User: What stands out at this site on the bacterial DUF2442 domain-containing protein?

Model: A helical glutamate, cradled by hydrogen bonds from the nanobody's CDR2 loop. All structures and outcomes here are computed, with effects judged by comparing modelled interfaces rather than by experiment.

User: Here are the sequences, numbered sequentially along each chain rather than by an antibody scheme.

Target: MLEIKSATYIKDYQIELLFNNGEKKIVDLKNSLQGQIFLPLKDRAVFQSFKIKFNTIEWDNGADFAPEYLYELST

Starting nanobody: QVQLVESGGGVVQPGRSLRLSCAASGSTSSVVIMGWYRQAPGKQRELVASILSLSGRTNYADSVKGRFTISRDNSKNTMYLQMNSLKPEDTAVYYCYAKDLITRRADFPGNKEYWGQGTQVTVSS

The predicted pose of the binder on its target:
């Protein structure tokens, strides 16, 4: 199963992700911050506060993204 | 919103092949992942194979690696499972599934799972 091993903030809403298959990819989450739980993440300072929890990126308010979604969205 | 219909199951002898099909209809553009689960009598449902919608990245259970191949025909909105070198332990009901998967949060209304009704595969001599 896909897992996020590490994540590095790039700029704006872009994050570089290291997947458990060894691939490094960049995701742009600009258009993914829709829905009540994601709205606070539009603040760039809040967006940058993600951590790796449960093998994916997660924010303190409980927002996360599925690794499969991140993989399909990233380049 | 998404409807899945499996076909291709049956009774075969060990060592033979079957090809399962899963036709998808409805609002499929948001589906991130499709695949197959199976459930043998008295056992929990287990993942067999999956495929991502855009990249085509596949994942297989260890028990089927090298014998089973998952594929998609985007023009027919149909997914396939080619099952070669079948063994009696492959006997199960096979379910096609699809997921609109954005977050792992169970309470996110955009995350939806869709399942077919299943097709029986029986491998016996």
């Amino acid at each position: 199963m896909l897992e996020i091993k590490s994540a590095t903030y790039i700029k704006d809403y872009q994050i570089e992700l290291l997947f458990n298959n060894g691939e490094k990819k960049i995701v742009d989450l600009k258009n993914s911050l829709q829905g009540q739980i994601f709205l606070p993440l539009k603040d760039r300072a809040v967006f940058q506060s993600f951590k790796i929890k449960f093998n994916t990126i997660e924010w303190d308010n409980g927002a996360d993204f599925a690794p499969e979604y991140l993989y399909e969205l990233s380049t | 919103q998404v409807q899945l219909v499996e076909s291709g199951g049956g009774v075969v002898q060990p060592g033979r092949s079957l090809r399962l099909s899963c036709a998808a209809s409805g609002s499929t553009s948001s589906v991130v992942i499709m695949g197959w689960y199976r459930q043998a009598p008295g056992k929990q449902r287990e993942l067999v194979a999956s495929i991502l919608s855009l990249s085509g990245r596949t994942n297989y259970a260890d028990s089927v690696k090298g014998r089973f191949t998952i594929s998609r025909d985007n023009s027919k909105n149909t997914m396939y499972l080619q099952m070669n070198s079948l063994k009696p332990e492959d006997t199960a009901v096979y379910y096609c599934y699809a997921k609109d998967l954005i977050t792992r949060r169970a309470d996110f209304p955009g995350n939806k799972e869709y399942w077919g009704q299943g097709t029986q595969v029986t491998v016996s001599s």

How do they meet?

Model: That glutamate is the target's Glu72, held by binder residues 53 to 55. CDR1 touches the target's nearby Glu68 and Tyr69, while CDR3 runs along its loop at Asp64 to Ala66 and reaches its Ile37 and Phe38. Each round edits the binder, working from the running best.

User: What do Leu54Val and Arg105Asp do?

Model: The pair is predicted to be deleterious. Originally, the backbone of CDR2's Leu54 bonds to the target's Glu72, and CDR3's Arg105 touches target Ile37 and bonds to the Gly62 backbone. The variant cannot be placed reliably. Aspartate might be repelled by the target's Asp64, but neither edit is isolated.

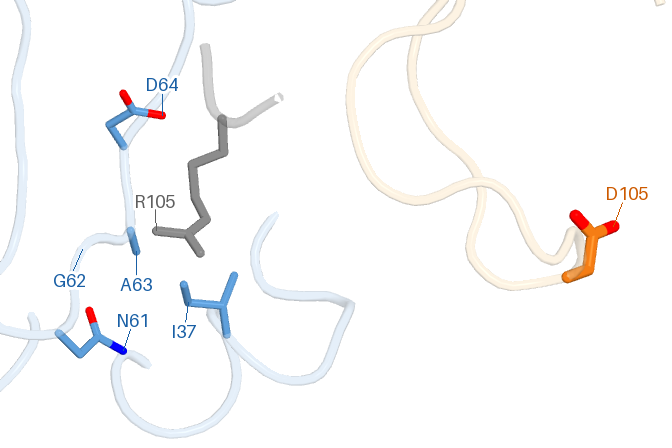
Arg105Asp overlaid on the earlier pose near target Ile37, Gly62 and Asp64, with the old side chain gray, the new one orange and target residues blue. Only one of the repeated predictions is pictured each time, with dashes for its possible hydrogen bonds; only those that persist from model to model count as bonds in the text.

User: And Leu54Tyr with Leu101Ile?

Model: Predicted affinity is lower. CDR3's Leu101 rests against the target's Ala66 and Glu68. Isoleucine branches closer to the backbone and may fit less well, or the bulky ring at binder position 54 may interfere. No dependable pose emerges to settle it.

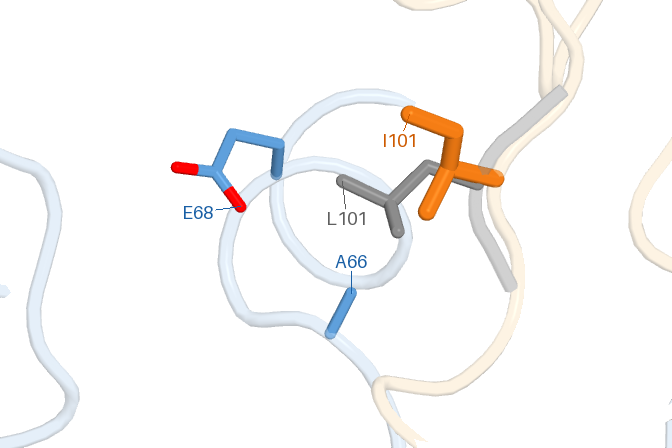
Leu101Ile beside target Ala66 and Glu68.

User: What about Leu52Tyr, Thr103Lys and Arg105Lys?

Model: This variant scores below the running best, and its placement is uncertain. CDR2's Leu52 nestles among the target's Glu68, Tyr71 and Glu72, where a ring could be crowded. CDR3's Thr103 hydrogen-bonds to the target's Asp64, and lysine may be too long to do likewise, despite its complementary charge.

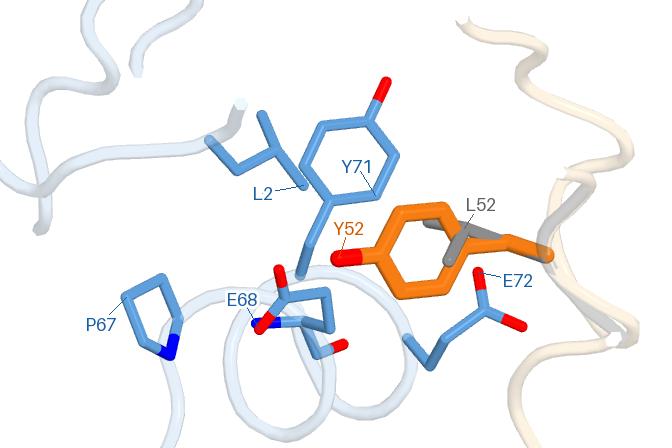
Leu52Tyr overlaid on the earlier pose near target Glu68, Tyr71 and Glu72.

User: How do Leu54Thr and Ile102Tyr fare?

Model: The result is expected to be a weaker binder. CDR3's Ile102 lies against the target's Phe65 and Tyr69 and makes a backbone-to-backbone bond with its Ala66. A larger side chain could pry that bond apart, though this is inference without a trustworthy pose.

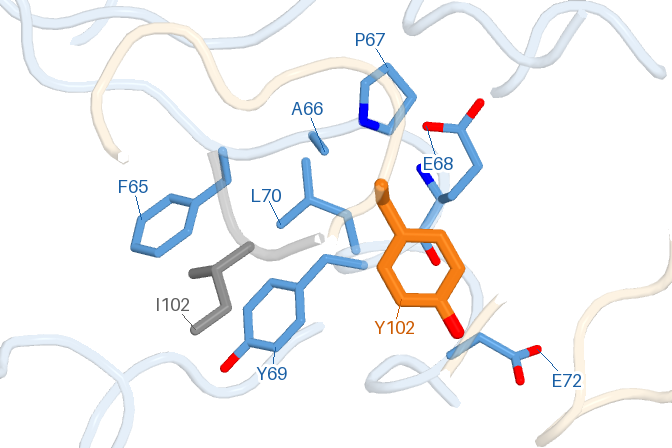
Ile102Tyr overlaid on the earlier pose near target Phe65, Ala66 and Tyr69.

User: And Thr103Ala with Arg104Asn?

Model: Together they are predicted to be deleterious. Alanine lacks the hydroxyl that Thr103 offers the target's Asp64. CDR3's Arg104 stretches past target Ala66 and Pro67 to bond with the target's Phe54 backbone, a reach asparagine probably cannot match. The variant finds no convincing position, and the starting design remains the running best.

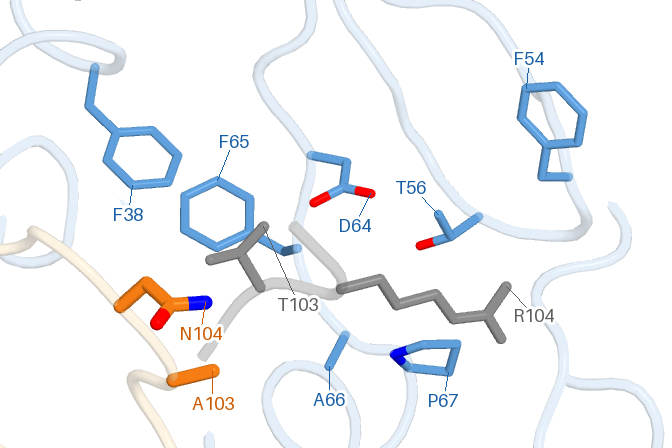
Arg104Asn and Thr103Ala overlaid on the earlier pose near target Phe54, Asp64, Ala66 and Pro67.

User: What happens with Ser30Gly, Leu54Arg and Lys99Asn?

Model: Predicted affinity is much higher, and all three edits carry forward. Arg54 keeps its backbone bond to the target's Glu72, and now also leans on that residue and bonds to its backbone. Positive charge plausibly suits this acidic spot. Binder positions 30 in CDR1 and 99 in CDR3 have no lasting target contact before or after, but could affect loop shape, so arginine cannot take sole credit. Binder Leu52 loses touch with target Tyr71.

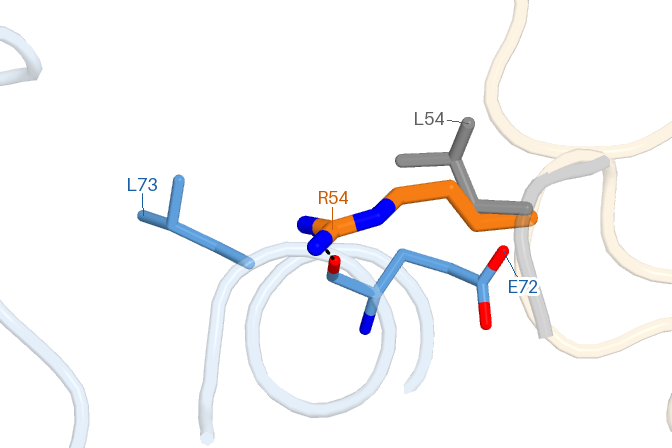
Leu54Arg beside target Glu72 and Leu73.

User: What about Leu101Tyr and Ile102Phe?

Model: They score far below the new running best, with no reliable pose. Two rings replace the aliphatic side chains that meet the target's Phe65, Ala66, Glu68 and Tyr69. The chemistry stays largely hydrophobic, so shape is the likelier problem.

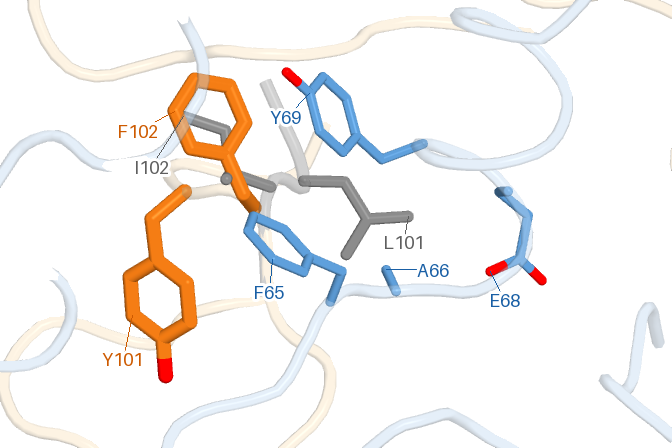
Ile102Phe and Leu101Tyr near target Phe65, Ala66, Glu68 and Tyr69.

User: And Val32Leu, Ser55Arg and Phe108Tyr?

Model: The set is predicted to be strongly deleterious. CDR1's Val32 touches the target's Glu68 and Tyr69, and CDR3's Phe108 meets its Phe38. CDR2's Ser55 sits against target Tyr71 and bonds to Glu72 through both backbone and hydroxyl. Each replacement is larger, so crowding is plausible, but the complex is too uncertain to show where.

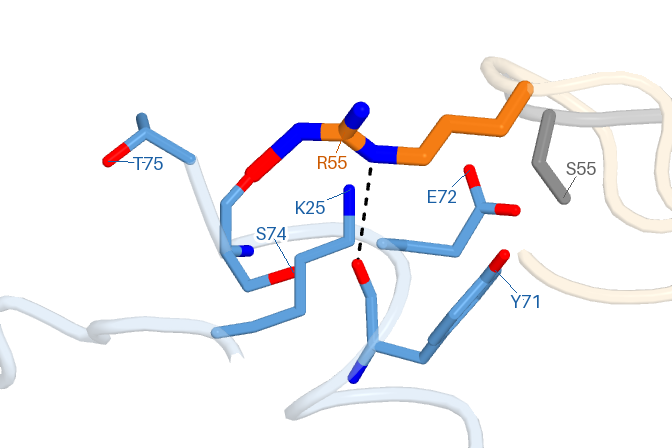
Ser55Arg near target Tyr71 and Glu72.

User: How do Arg54Tyr, Arg57Asn and Arg104Lys compare?

Model: Predicted affinity is far lower, and no firm pose emerges. Binder position 54 gives up its charge beside the target's Glu72. CDR2's Arg57, which lies across target Leu2, Asn21 and Tyr71, is shortened. Lys104 stays positive but lacks arginine's flat, hydrogen-bonding tip, which may matter at the target's Phe54 backbone.

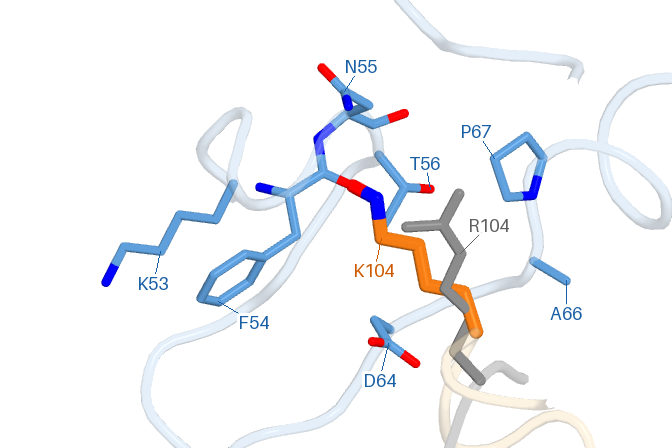
Arg104Lys near target Phe54, Asp64, Ala66 and Pro67.

User: What about Leu52Ile and Ile102Thr?

Model: This is expected to be a much weaker binder, and it cannot be positioned with confidence. Isoleucine changes the branching against the target's Glu68 and Glu72. Threonine puts a smaller, polar group where Ile102 meets target Phe65 and Tyr69, probably a poor match for those rings.

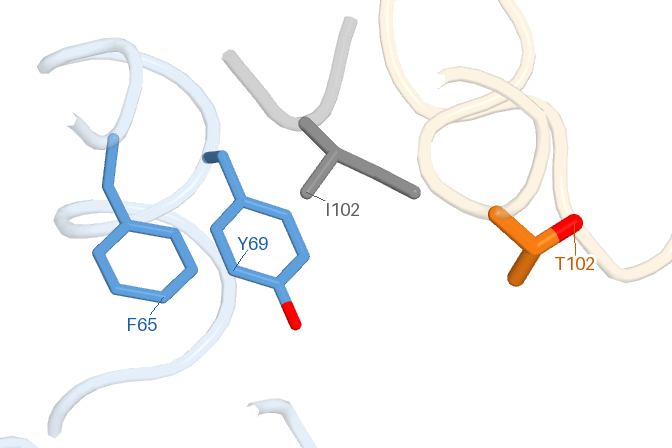
Ile102Thr overlaid on the earlier pose near target Phe65 and Tyr69.

User: And Leu101Arg with Arg105Lys?

Model: The pair scores below the running best. Arg101 only grazes the target's Ala66 and Tyr69, giving up leucine's contact with Glu68 despite the opposite charges. Lys105 keeps the bond to the target's Gly62 backbone and also rests against that residue. Binder Leu52 regains target Tyr71, while binder Arg104 loses Ala66. Looser packing around Ala66 may explain the decline.

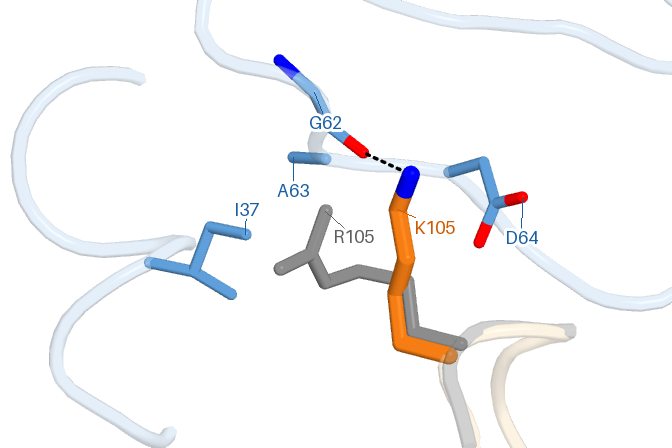
Arg105Lys near target Ile37, Gly62 and Asp64.

User: What do Arg57Ser and Arg105Gly do?

Model: They are predicted to be beneficial, and both join the running best. Ser57 gives up arginine's contacts with the target's Leu2, Asn21 and Tyr71. Gly105 trades the bond to target Gly62 for one from its own backbone to Asp64. Glycine's flexibility may let CDR3 settle more comfortably, though the contacts alone do not explain the gain.

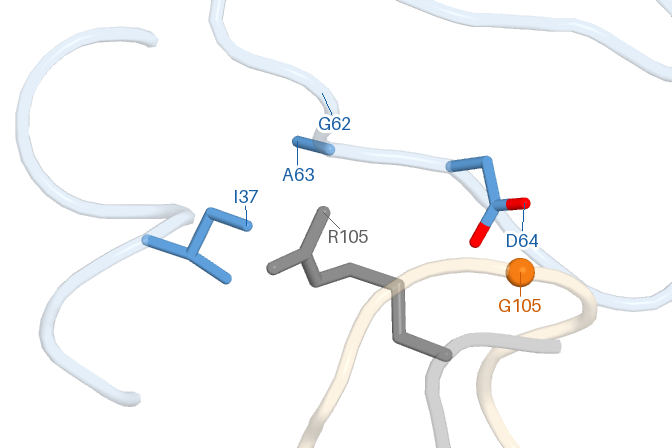
Arg105Gly near target Ile37, Gly62 and Asp64.

User: How about Val32His, Arg54Leu and Thr103Ser?

Model: Predicted affinity is much lower, with no credible placement. Histidine adds a polar ring beside the target's Glu68 and Tyr69, and leucine removes arginine's side-chain contacts with target Glu72 and Thr75. Thr103 by now nestles against the target's Phe38 and Asp64, so the methyl group that serine lacks may matter too.

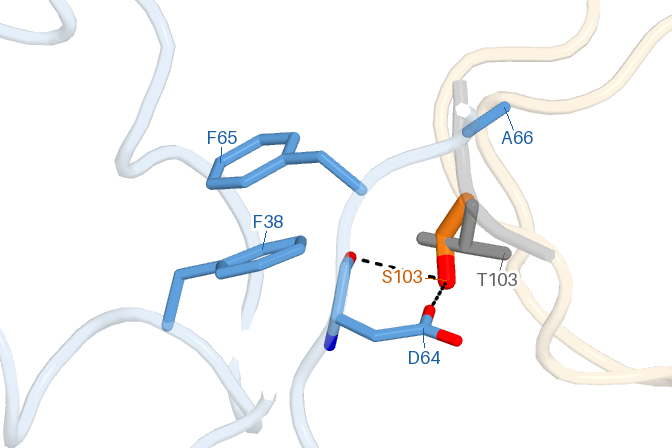
Thr103Ser near target Phe38 and Asp64.

User: And Ser55Leu with Phe108Trp?

Model: These score far below the running best. Leucine cannot reproduce Ser55's hydroxyl bond to the target's Glu72, and tryptophan may be too broad for Phe108's place against target Phe38. With the pose unresolved, either could be responsible.

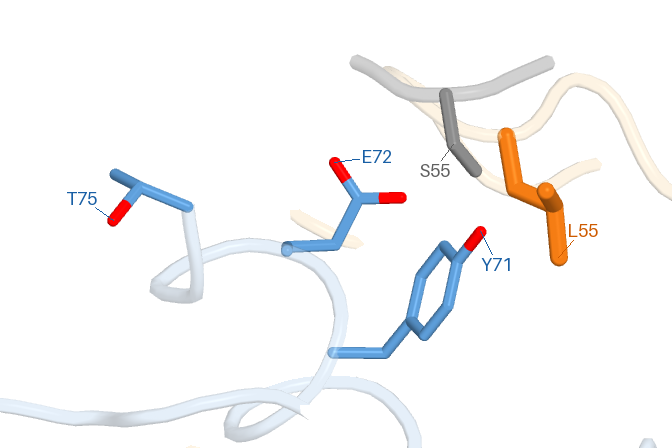
Ser55Leu near target Tyr71, Glu72 and Thr75.

User: What about Ser55Asn and Ala106Phe?

Model: The variant is expected to be a far weaker binder and has no well-defined pose. Asparagine can donate hydrogen bonds, but may not fit serine's place by the target's Tyr71 and Glu72. The backbone of CDR3's Ala106 now bonds to target Asp64, and a bulky ring could disturb that.

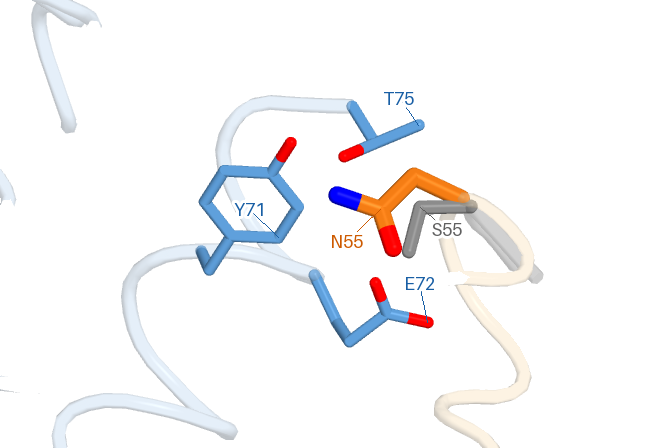
Ser55Asn overlaid on the earlier pose near target Tyr71 and Glu72.

User: And Ser57Tyr with Asn99Lys?

Model: Predicted affinity is higher, and both edits are kept. Where Ser57 has no lasting contact, tyrosine lies against the target's Leu2, Asn21 and Tyr71, plausibly covering that patch with a rigid, mostly nonpolar surface. Binder position 99 returns to lysine and still makes no steady contact, though an indirect contribution is possible.

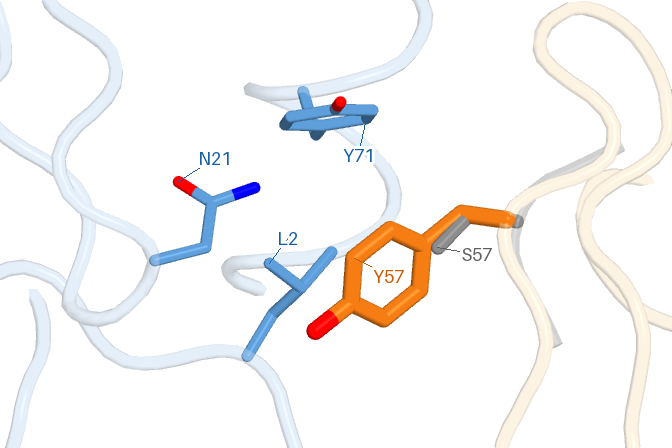
Ser57Tyr beside target Leu2, Asn21 and Tyr71.

User: Which design is best overall?

Model: That last one, which carries Ser30Gly, Leu54Arg, Arg57Tyr and Arg105Gly relative to the start. Its interface is modelled with confidence, and its predicted affinity is much higher than the starting design's.

Final nanobody: QVQLVESGGGVVQPGRSLRLSCAASGSTSGVVIMGWYRQAPGKQRELVASILSRSGYTNYADSVKGRFTISRDNSKNTMYLQMNSLKPEDTAVYYCYAKDLITRGADFPGNKEYWGQGTQVTVSS

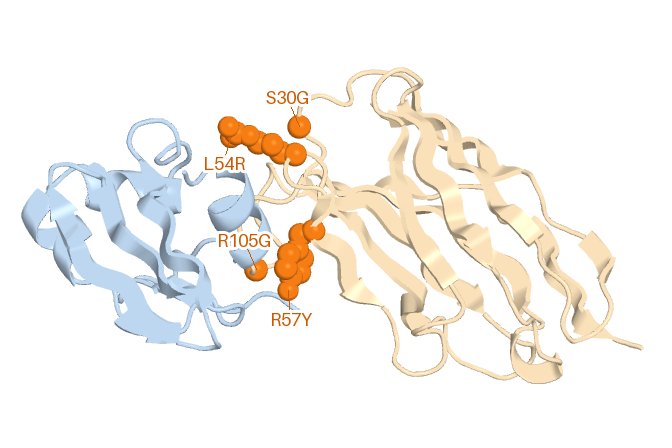
The final complex, with the target pale blue, the binder pale orange and side chains that differ from the start as orange spheres.

User: So what does this target want from a binder?

Model: The predictions favor a CDR2 that surrounds the target's Glu72, with backbone bonds from binder positions 53 to 55, arginine at 54 and a small hydroxyl-bearing serine at 55. They also favor tyrosine at binder position 57, covering the target's Leu2, Asn21 and Tyr71.

Along the target's Phe65 to Glu72, they favor the aliphatic side chains of binder Val32, Leu52, Leu101 and Ile102, with Ile102's backbone paired to target Ala66. Further along CDR3, they favor Thr103 against target Phe38 and Asp64, Arg104 reaching the target's Phe54 backbone, a flexible glycine at 105, and Phe108 against target Ile37 and Phe38.

They disfavor rings or altered branching at binder positions 52, 101 and 102, larger side chains at 32, 55, 106 and 108, and replacing Thr103 or Arg104. Positive charge is no general remedy near the target's acidic residues, since variants adding it at binder positions 55, 101 or 103 all score lower. Because every round combines edits, these preferences remain inferences about individual positions.